Nanobody design against a Desulfatiglans response regulator receiver domain

Target, a putative response regulator receiver domain protein from Desulfatiglans: MGEHPSVKVLIVEKSAEISQTLKSILEKRGFDISMEPGAEKGLQLLKEGGVALAFAGSTEEGIPTLELMRKIVMQSPMTSLILISELGNEELHEKAEGYGILGNIRPQAPTDGLDELIDTFDNIHKTLRTRK

Starting nanobody: QVQLQESGGGLVQPGGSLRLSCAASGSTFKINKMGWYRQAPGKQREQVATILAIGLTLYADSVKGRFTISRDNAKNTVYLQMNSLKPEDTAVYYCNARYREGWPNPGVSWGQGTQVTVSS

Predicted structure:
Amino acid sequence: MGEHPSVKVLIVEKSAEISQTLKSILEKRGFDISMEPGAEKGLQLLKEGGVALAFAGSTEEGIPTLELMRKIVMQSPMTSLILISELGNEELHEKAEGYGILGNIRPQAPTDGLDELIDTFDNIHKTLRTRK
Amino acid sequence: QVQLQESGGGLVQPGGSLRLSCAASGSTFKINKMGWYRQAPGKQREQVATILAIGLTLYADSVKGRFTISRDNAKNTVYLQMNSLKPEDTAVYYCNARYREGWPNPGVSWGQGTQVTVSS
């Protein structure tokens, strides 16, 4: 039997361009990707369980990114969370750091720092992803 | 940089208790999350308990009601009180800290692990 099921990632982001870019990189890294442009459906998928890593950005509902962050952390605290936001580092320190998020990527350059964040996630979880 | 030192593991009978400690040193003001993970032989490492900088404590379902995570901020030390221990709790327990060096990426530190063995 396969010993290491695919690690599930959820991308909550309304921009198809950003979501597809992230999905392409994450699939090459062996993740199982779900994409959801809406916050309500994203939160429901998280509530069902099994999502190890989530990305949270702009949503169809237009919920502020920090509000979505708080909902995810309070509802699904064992899920690692990366924000997709233009928030400045001072605001991130003041408003996001205490929630223990993994990191933040920029919508205009979503691949910058992404590989390092994925490496950090793997270090924390010691996950062995399904073979490609 | 953050360094972690674990202690408190050992051999205990079913139903017994142990208290694990994890002392953090270095840039401890940067820590945003600390927690305990465990790994039994032949199994994936799993999260056990987490404490966030905002004070929220979080537990795996398998230990809820039996384990308590707490933090002594003056000592930069996190504890895991483990009560009503079962053979299934046998594992190496690891302390983990996440701390902010900068954005986008955190720093991560692990302890070396402390063995907990629950057997008659």

The site on the target combines helical residues, including Val73, Met74, Asn89, His93 and Ile124, with loop residues Pro77, Met78 and Glu97 through Leu102. Numbering is sequential along each chain and follows no antibody scheme. All structures and outcomes here are computed predictions, and none has been confirmed by experiment.

Round 1. The predicted effect of N32E and R98F on binding is favorable, and both are carried forward. In CDR1, Glu32 trades asparagine's hydrogen bond with target Glu97 for bonds to the backbone of target Gly98 and Gly100. In CDR3, Phe98 leaves arginine's contact with target Ile124 to lie against target Gly100, Ile101 and Leu102. Glycines leave the backbone accessible, so this loop plausibly suits both a hydrogen-bond acceptor and a flat ring.

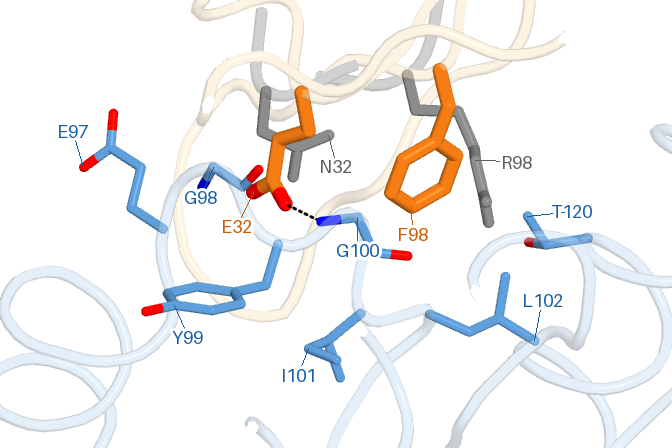
N32E and R98F beside target Glu97 through Leu102, with old side chains in gray, new ones in orange and target residues in blue. Here and below, any dashes link polar atoms that lie close in one sampled model; the text goes by what most predictions agree on, which may be fewer bonds.

Round 2. With K30R, L52Y, L58V and V108L, the binder is a stronger predicted hit than the best design so far, and all four stay. The pose shifts, and Arg30 forms a salt bridge with target Glu97. In CDR2, Tyr52 keeps leucine's contact with target Tyr99, adds Val73 and Pro77, and hydrogen-bonds to the Val73 backbone. Val58 exchanges target Met78 for Met74, while Leu108 in CDR3 touches target Ile124 and His125. Fuller coverage of nonpolar surface may help, though no mutation is isolated.

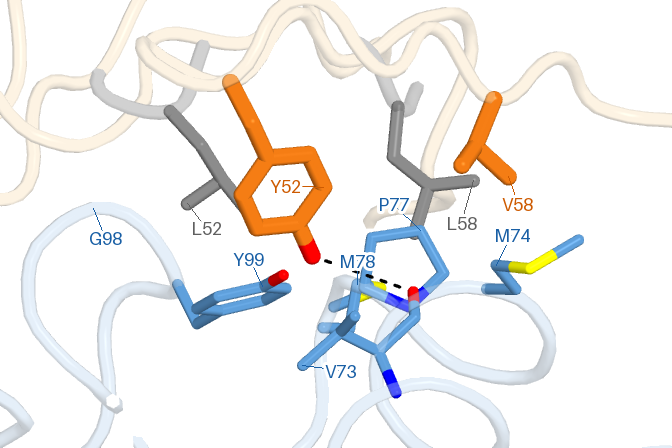
L52Y and L58V with target Val73, Met74, Pro77, Met78 and Tyr99.

Round 3. Here R30K, Y52H, I54L and R100K are examined. Predicted binding is greatly diminished. Lys30 keeps the salt bridge, Lys100 keeps arginine's hydrogen bond to the backbone of target Ile101, and Leu54 still meets target Gly98 and Tyr99. The clearest loss is at His52, which holds only target Pro77, perhaps because the smaller, more polar ring cannot span the patch.

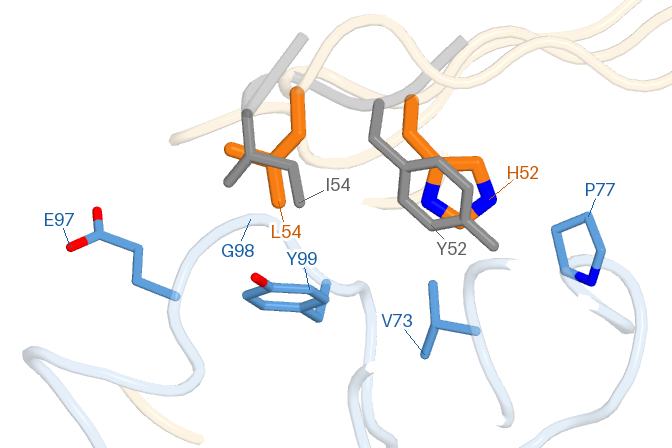
Y52H and I54L with target Val73, Pro77, Gly98 and Tyr99.

Round 4. The modelled effect of Y52T, L56F, F98R and L108V is strongly detrimental. In a shifted pose, Thr52 only grazes the target and Val108 loses target His125. Arg98 hydrogen-bonds to the backbone of target Gly100, but binder Glu32 loses its own bond there. Phe56 extends from target Met74 to Val73 and Pro77, apparently without making up for these losses.

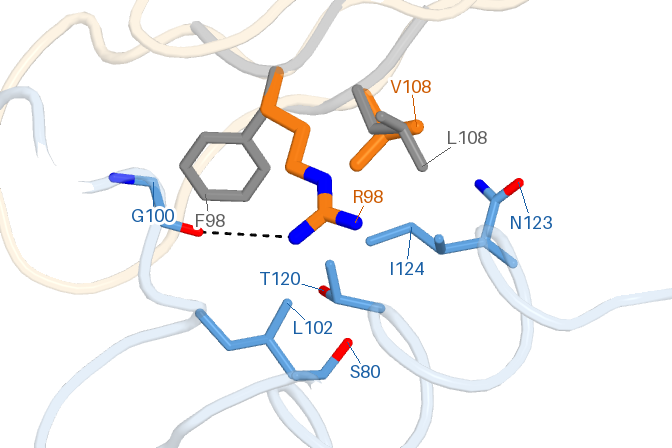
F98R and L108V near target Gly100, Leu102 and Ile124, with the old binder laid onto the new pose.

Round 5. The binder with T50Y and W103M is a much weaker predicted hit. Trp103 in CDR3 hydrogen-bonds to target Asn89 and rests against Leu92, His93 and Glu97, whereas methionine, lacking the broad ring and its NH donor, keeps only His93. Tyr50, though larger than threonine, makes less contact with target Pro77.

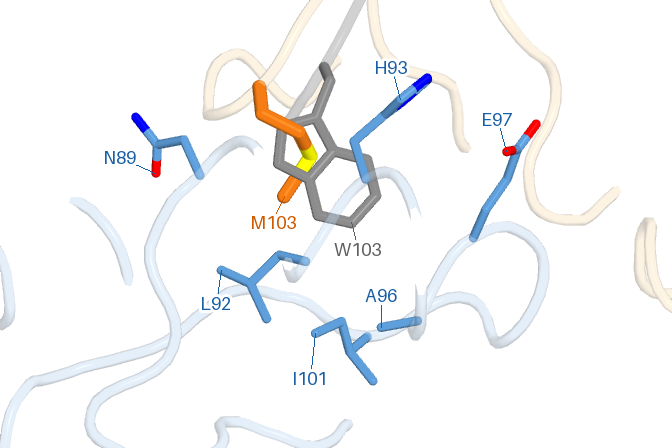
W103M with target Asn89, Leu92, His93 and Glu97.

Round 6. Next come I54V, L56I, E101Y and N105D. Predicted binding is essentially unaffected, and the best design so far stays. Val54 retains target Gly98 and Tyr99, and Ile56 adds Tyr99 to its contact with Met74. Binder positions 101 and 105 make no lasting contact before or after. Binder Trp103 loses its bond to target Asn89, so small gains and losses may cancel.

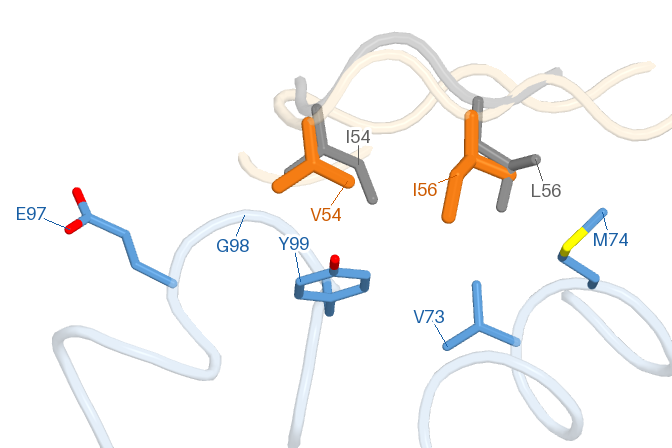
I54V and L56I with target Met74, Gly98 and Tyr99.

Round 7. The computed effect of P104Y and L108F is sharply unfavorable. Tyr104 hydrogen-bonds to target Asn89, where proline had no stable contact, but binder Trp103 loses its bond to that residue. Phe108 keeps target Ile124 and loses His125. Removing the proline may also loosen CDR3.

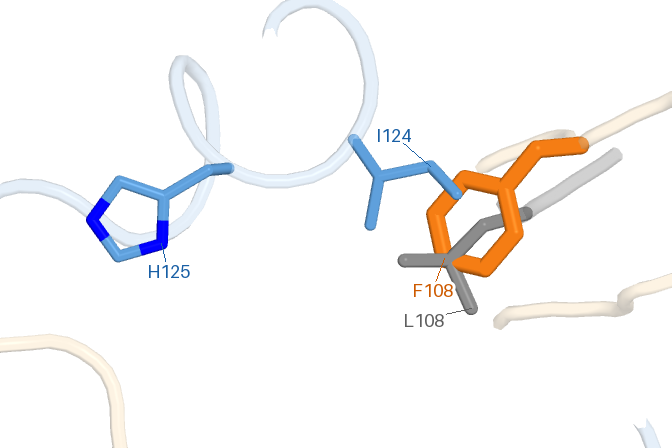
L108F with target Ile124 and His125.

Round 8. With Y52H and I54N, the binder is a far weaker predicted hit. His52 merely brushes target Val73, Pro77 and Tyr99, and Asn54 nearly loses target Gly98 and Tyr99. Both mutations put smaller, more polar side chains on a largely nonpolar surface, which probably explains the decline.

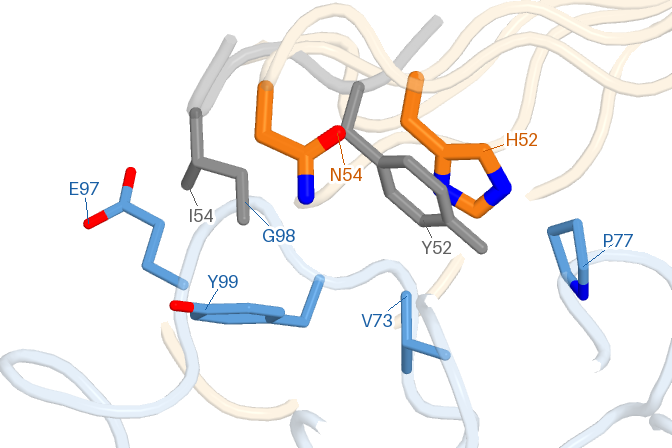
Y52H and I54N with target Val73, Pro77, Gly98 and Tyr99.

Round 9. This round tests R30H, F98S, R100K and L108Y. Predicted binding is heavily diminished, and the pose shifts. His30 gives up the salt bridge with target Glu97, and Ser98 seems too small to reach target Gly100 as phenylalanine does. Lys100 preserves the backbone bond to target Ile101, while Tyr108 exchanges target His125 for Asn123.

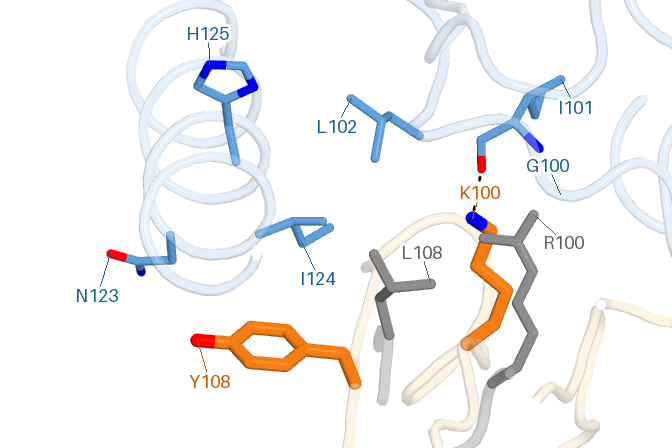
L108Y and R100K with target Ile101, Asn123, Ile124 and His125.

Round 10. The predicted effect of E32K, I54L, V58K and W103N is severely detrimental. The variant cannot be placed reliably on the target, so its contacts are unknown. Chemically, it removes the acceptor at binder position 32, puts a charge where Val58 meets target Met74 and Pro77, and discards the tryptophan ring. Any of these could contribute.

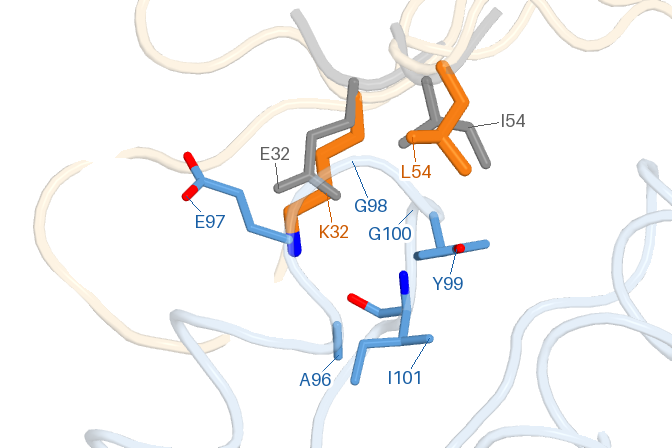
E32K and I54L near target Glu97 through Gly100, with the variant laid onto the earlier design's pose.

Round 11. The binder with E32L, Y52F, F98Y and G107F is a much weaker hit in the model. Leu32 removes a like-charge pairing with target Glu97, but its side chain cannot hydrogen-bond to the glycine backbones. Phe52, without the hydroxyl, loses the bond to target Val73 and the contact with Pro77. Tyr98 moves from target Gly100 to Ile124, and Phe107 finds no regular partner. The lost bonds may matter more than the relieved repulsion.

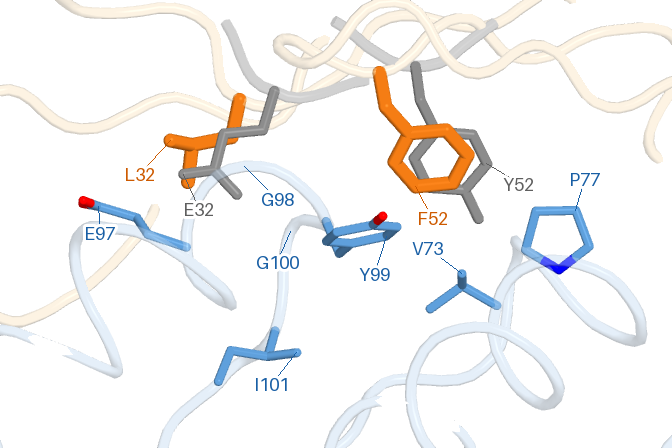
E32L and Y52F with target Val73, Pro77 and Glu97 through Gly100.

Round 12. Here I54V, L56I, T57I and P106V are examined. Predicted binding is enhanced, and all four are carried forward. Val54 keeps target Gly98 and Tyr99, while Ile56 spreads from target Met74 to Val73 and Tyr99. Position 57 stays off the target, and Val106 only skims the area around target Leu102, which proline contacted. The first two mutations also appear in the neutral round 6, so their companions seem to matter, though the contacts do not show how.

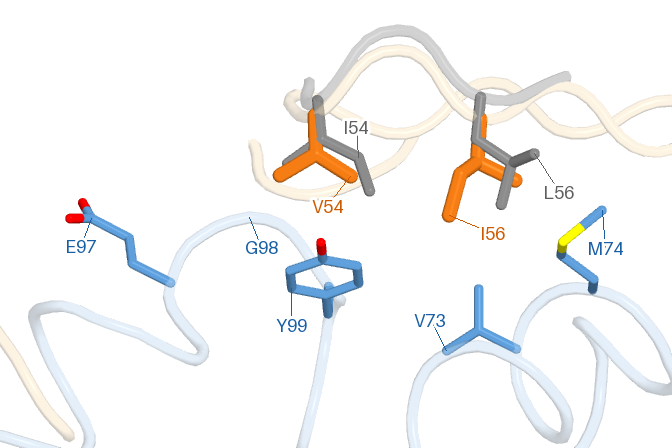
I54V and L56I with target Val73, Met74, Gly98 and Tyr99.

Round 13. The modelled effect of I56W and R100Y is strongly detrimental. Trp56 keeps isoleucine's partners and adds target Arg70, but binder Tyr52 loses target Pro77, possibly through crowding. Tyr100 lacks arginine's bond to the backbone of target Ile101, and binder Trp103 loses target His93 and Glu97.

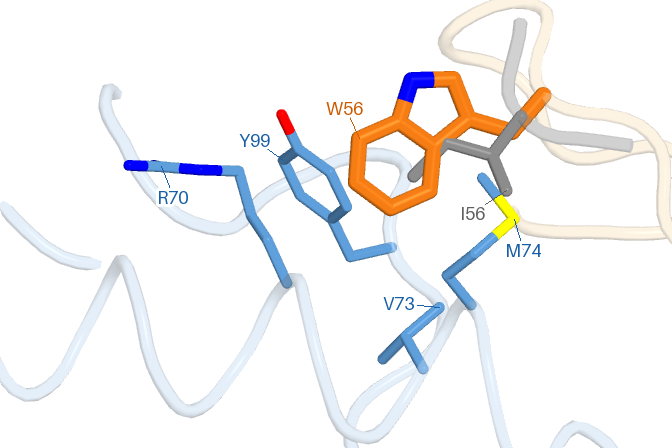
I56W with target Arg70, Val73, Met74 and Tyr99.

Round 14. With R30N, A53T, F98I and L108I, the binder is a far weaker predicted hit. Ile98 keeps target Gly100 but loses Ile101 and Leu102, both of which phenylalanine covers in the best design so far. Asn30 loses an already faint contact with target Glu97, and Thr53 and Ile108 change little. The missing ring is the most visible candidate for the drop.

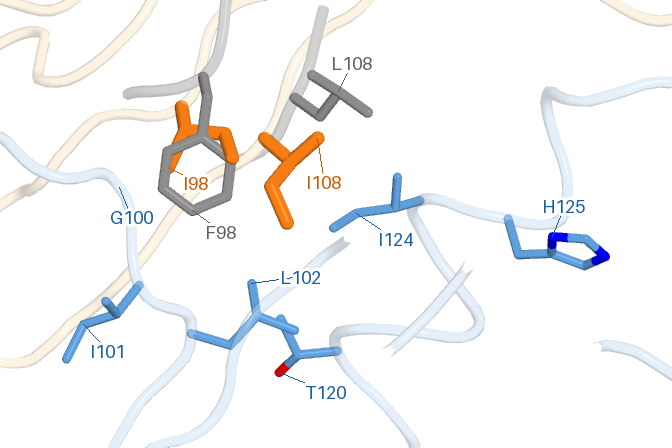
F98I and L108I with target Gly100, Ile101, Leu102 and Ile124.

Round 15. This round tests R100D and L108Y. Predicted binding is greatly diminished. Asp100 is short and acidic, and cannot replace arginine as a donor to the backbone of target Ile101. Tyr108 adds target Leu128 to its contact with Ile124, while binder Trp103 loses target Asn89 and Glu97.

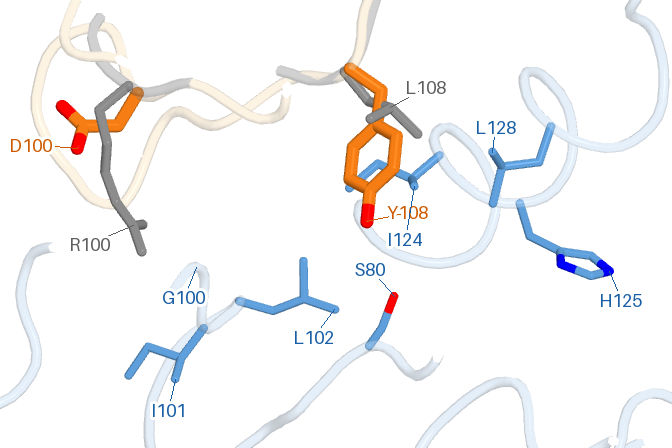
L108Y and R100D with target Ile101, Ile124 and Leu128.

Round 16. The computed effect of Y52W and V54F is sharply unfavorable. Both larger rings keep their predecessors' partners on the target. Nearby, binder Gln47 and Thr50 lose target Pro77, and Ile56 loses target Tyr99, suggesting that the extra bulk pushes neighbors away.

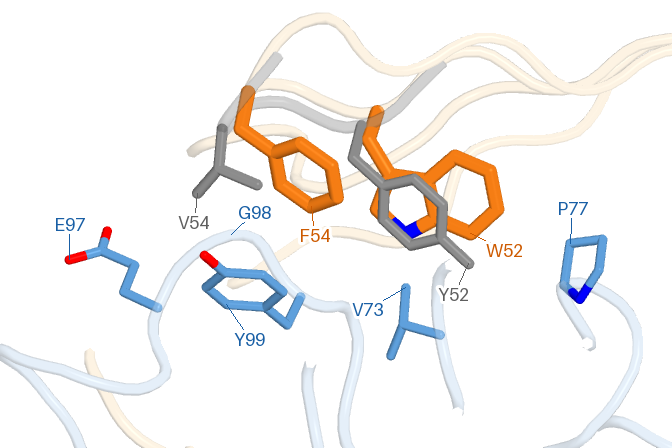
Y52W and V54F with target Val73, Pro77, Gly98 and Tyr99.

The best design overall comes from round 12 and retains the mutations of rounds 1 and 2. It is predicted to bind far better than the start, with a confidently modelled interface.

Final nanobody: QVQLQESGGGLVQPGGSLRLSCAASGSTFRIEKMGWYRQAPGKQREQVATIYAVGIIVYADSVKGRFTISRDNAKNTVYLQMNSLKPEDTAVYYCNAFYREGWPNVGLSWGQGTQVTVSS

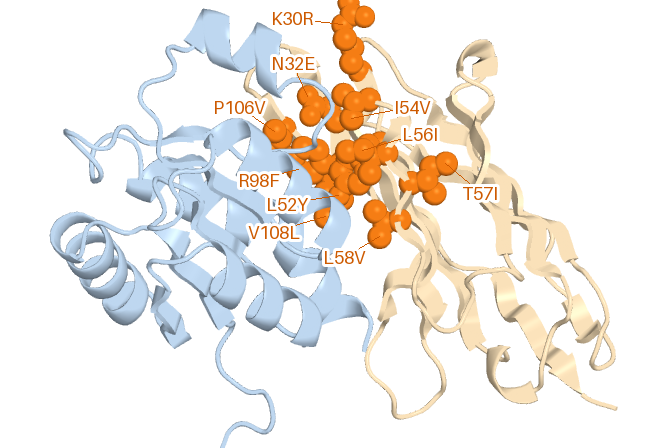
The whole final complex, with the target in pale blue, the binder in pale orange and side chains that differ from the start as orange spheres.

Because every round changes several residues, preferences at single positions are inferences. Along the target's Gly98 to Leu102 loop, the predictions favor a binder that engages the backbone, with glutamate at 32 as an acceptor, arginine at 100 as a donor and phenylalanine at 98 as a flat cover. Over target Val73, Met74, Pro77 and Tyr99, they favor tyrosine at binder position 52, surrounded by modest aliphatic side chains at 54, 56 and 58. Binder Trp103 serves the target's Asn89 to His93 helix, and Leu108 meets target Ile124. The predictions argue against small or polar replacements for these nonpolar residues, against removing the backbone hydrogen bonds, and against extra aromatic bulk in CDR2 or at 108, even where it adds a contact.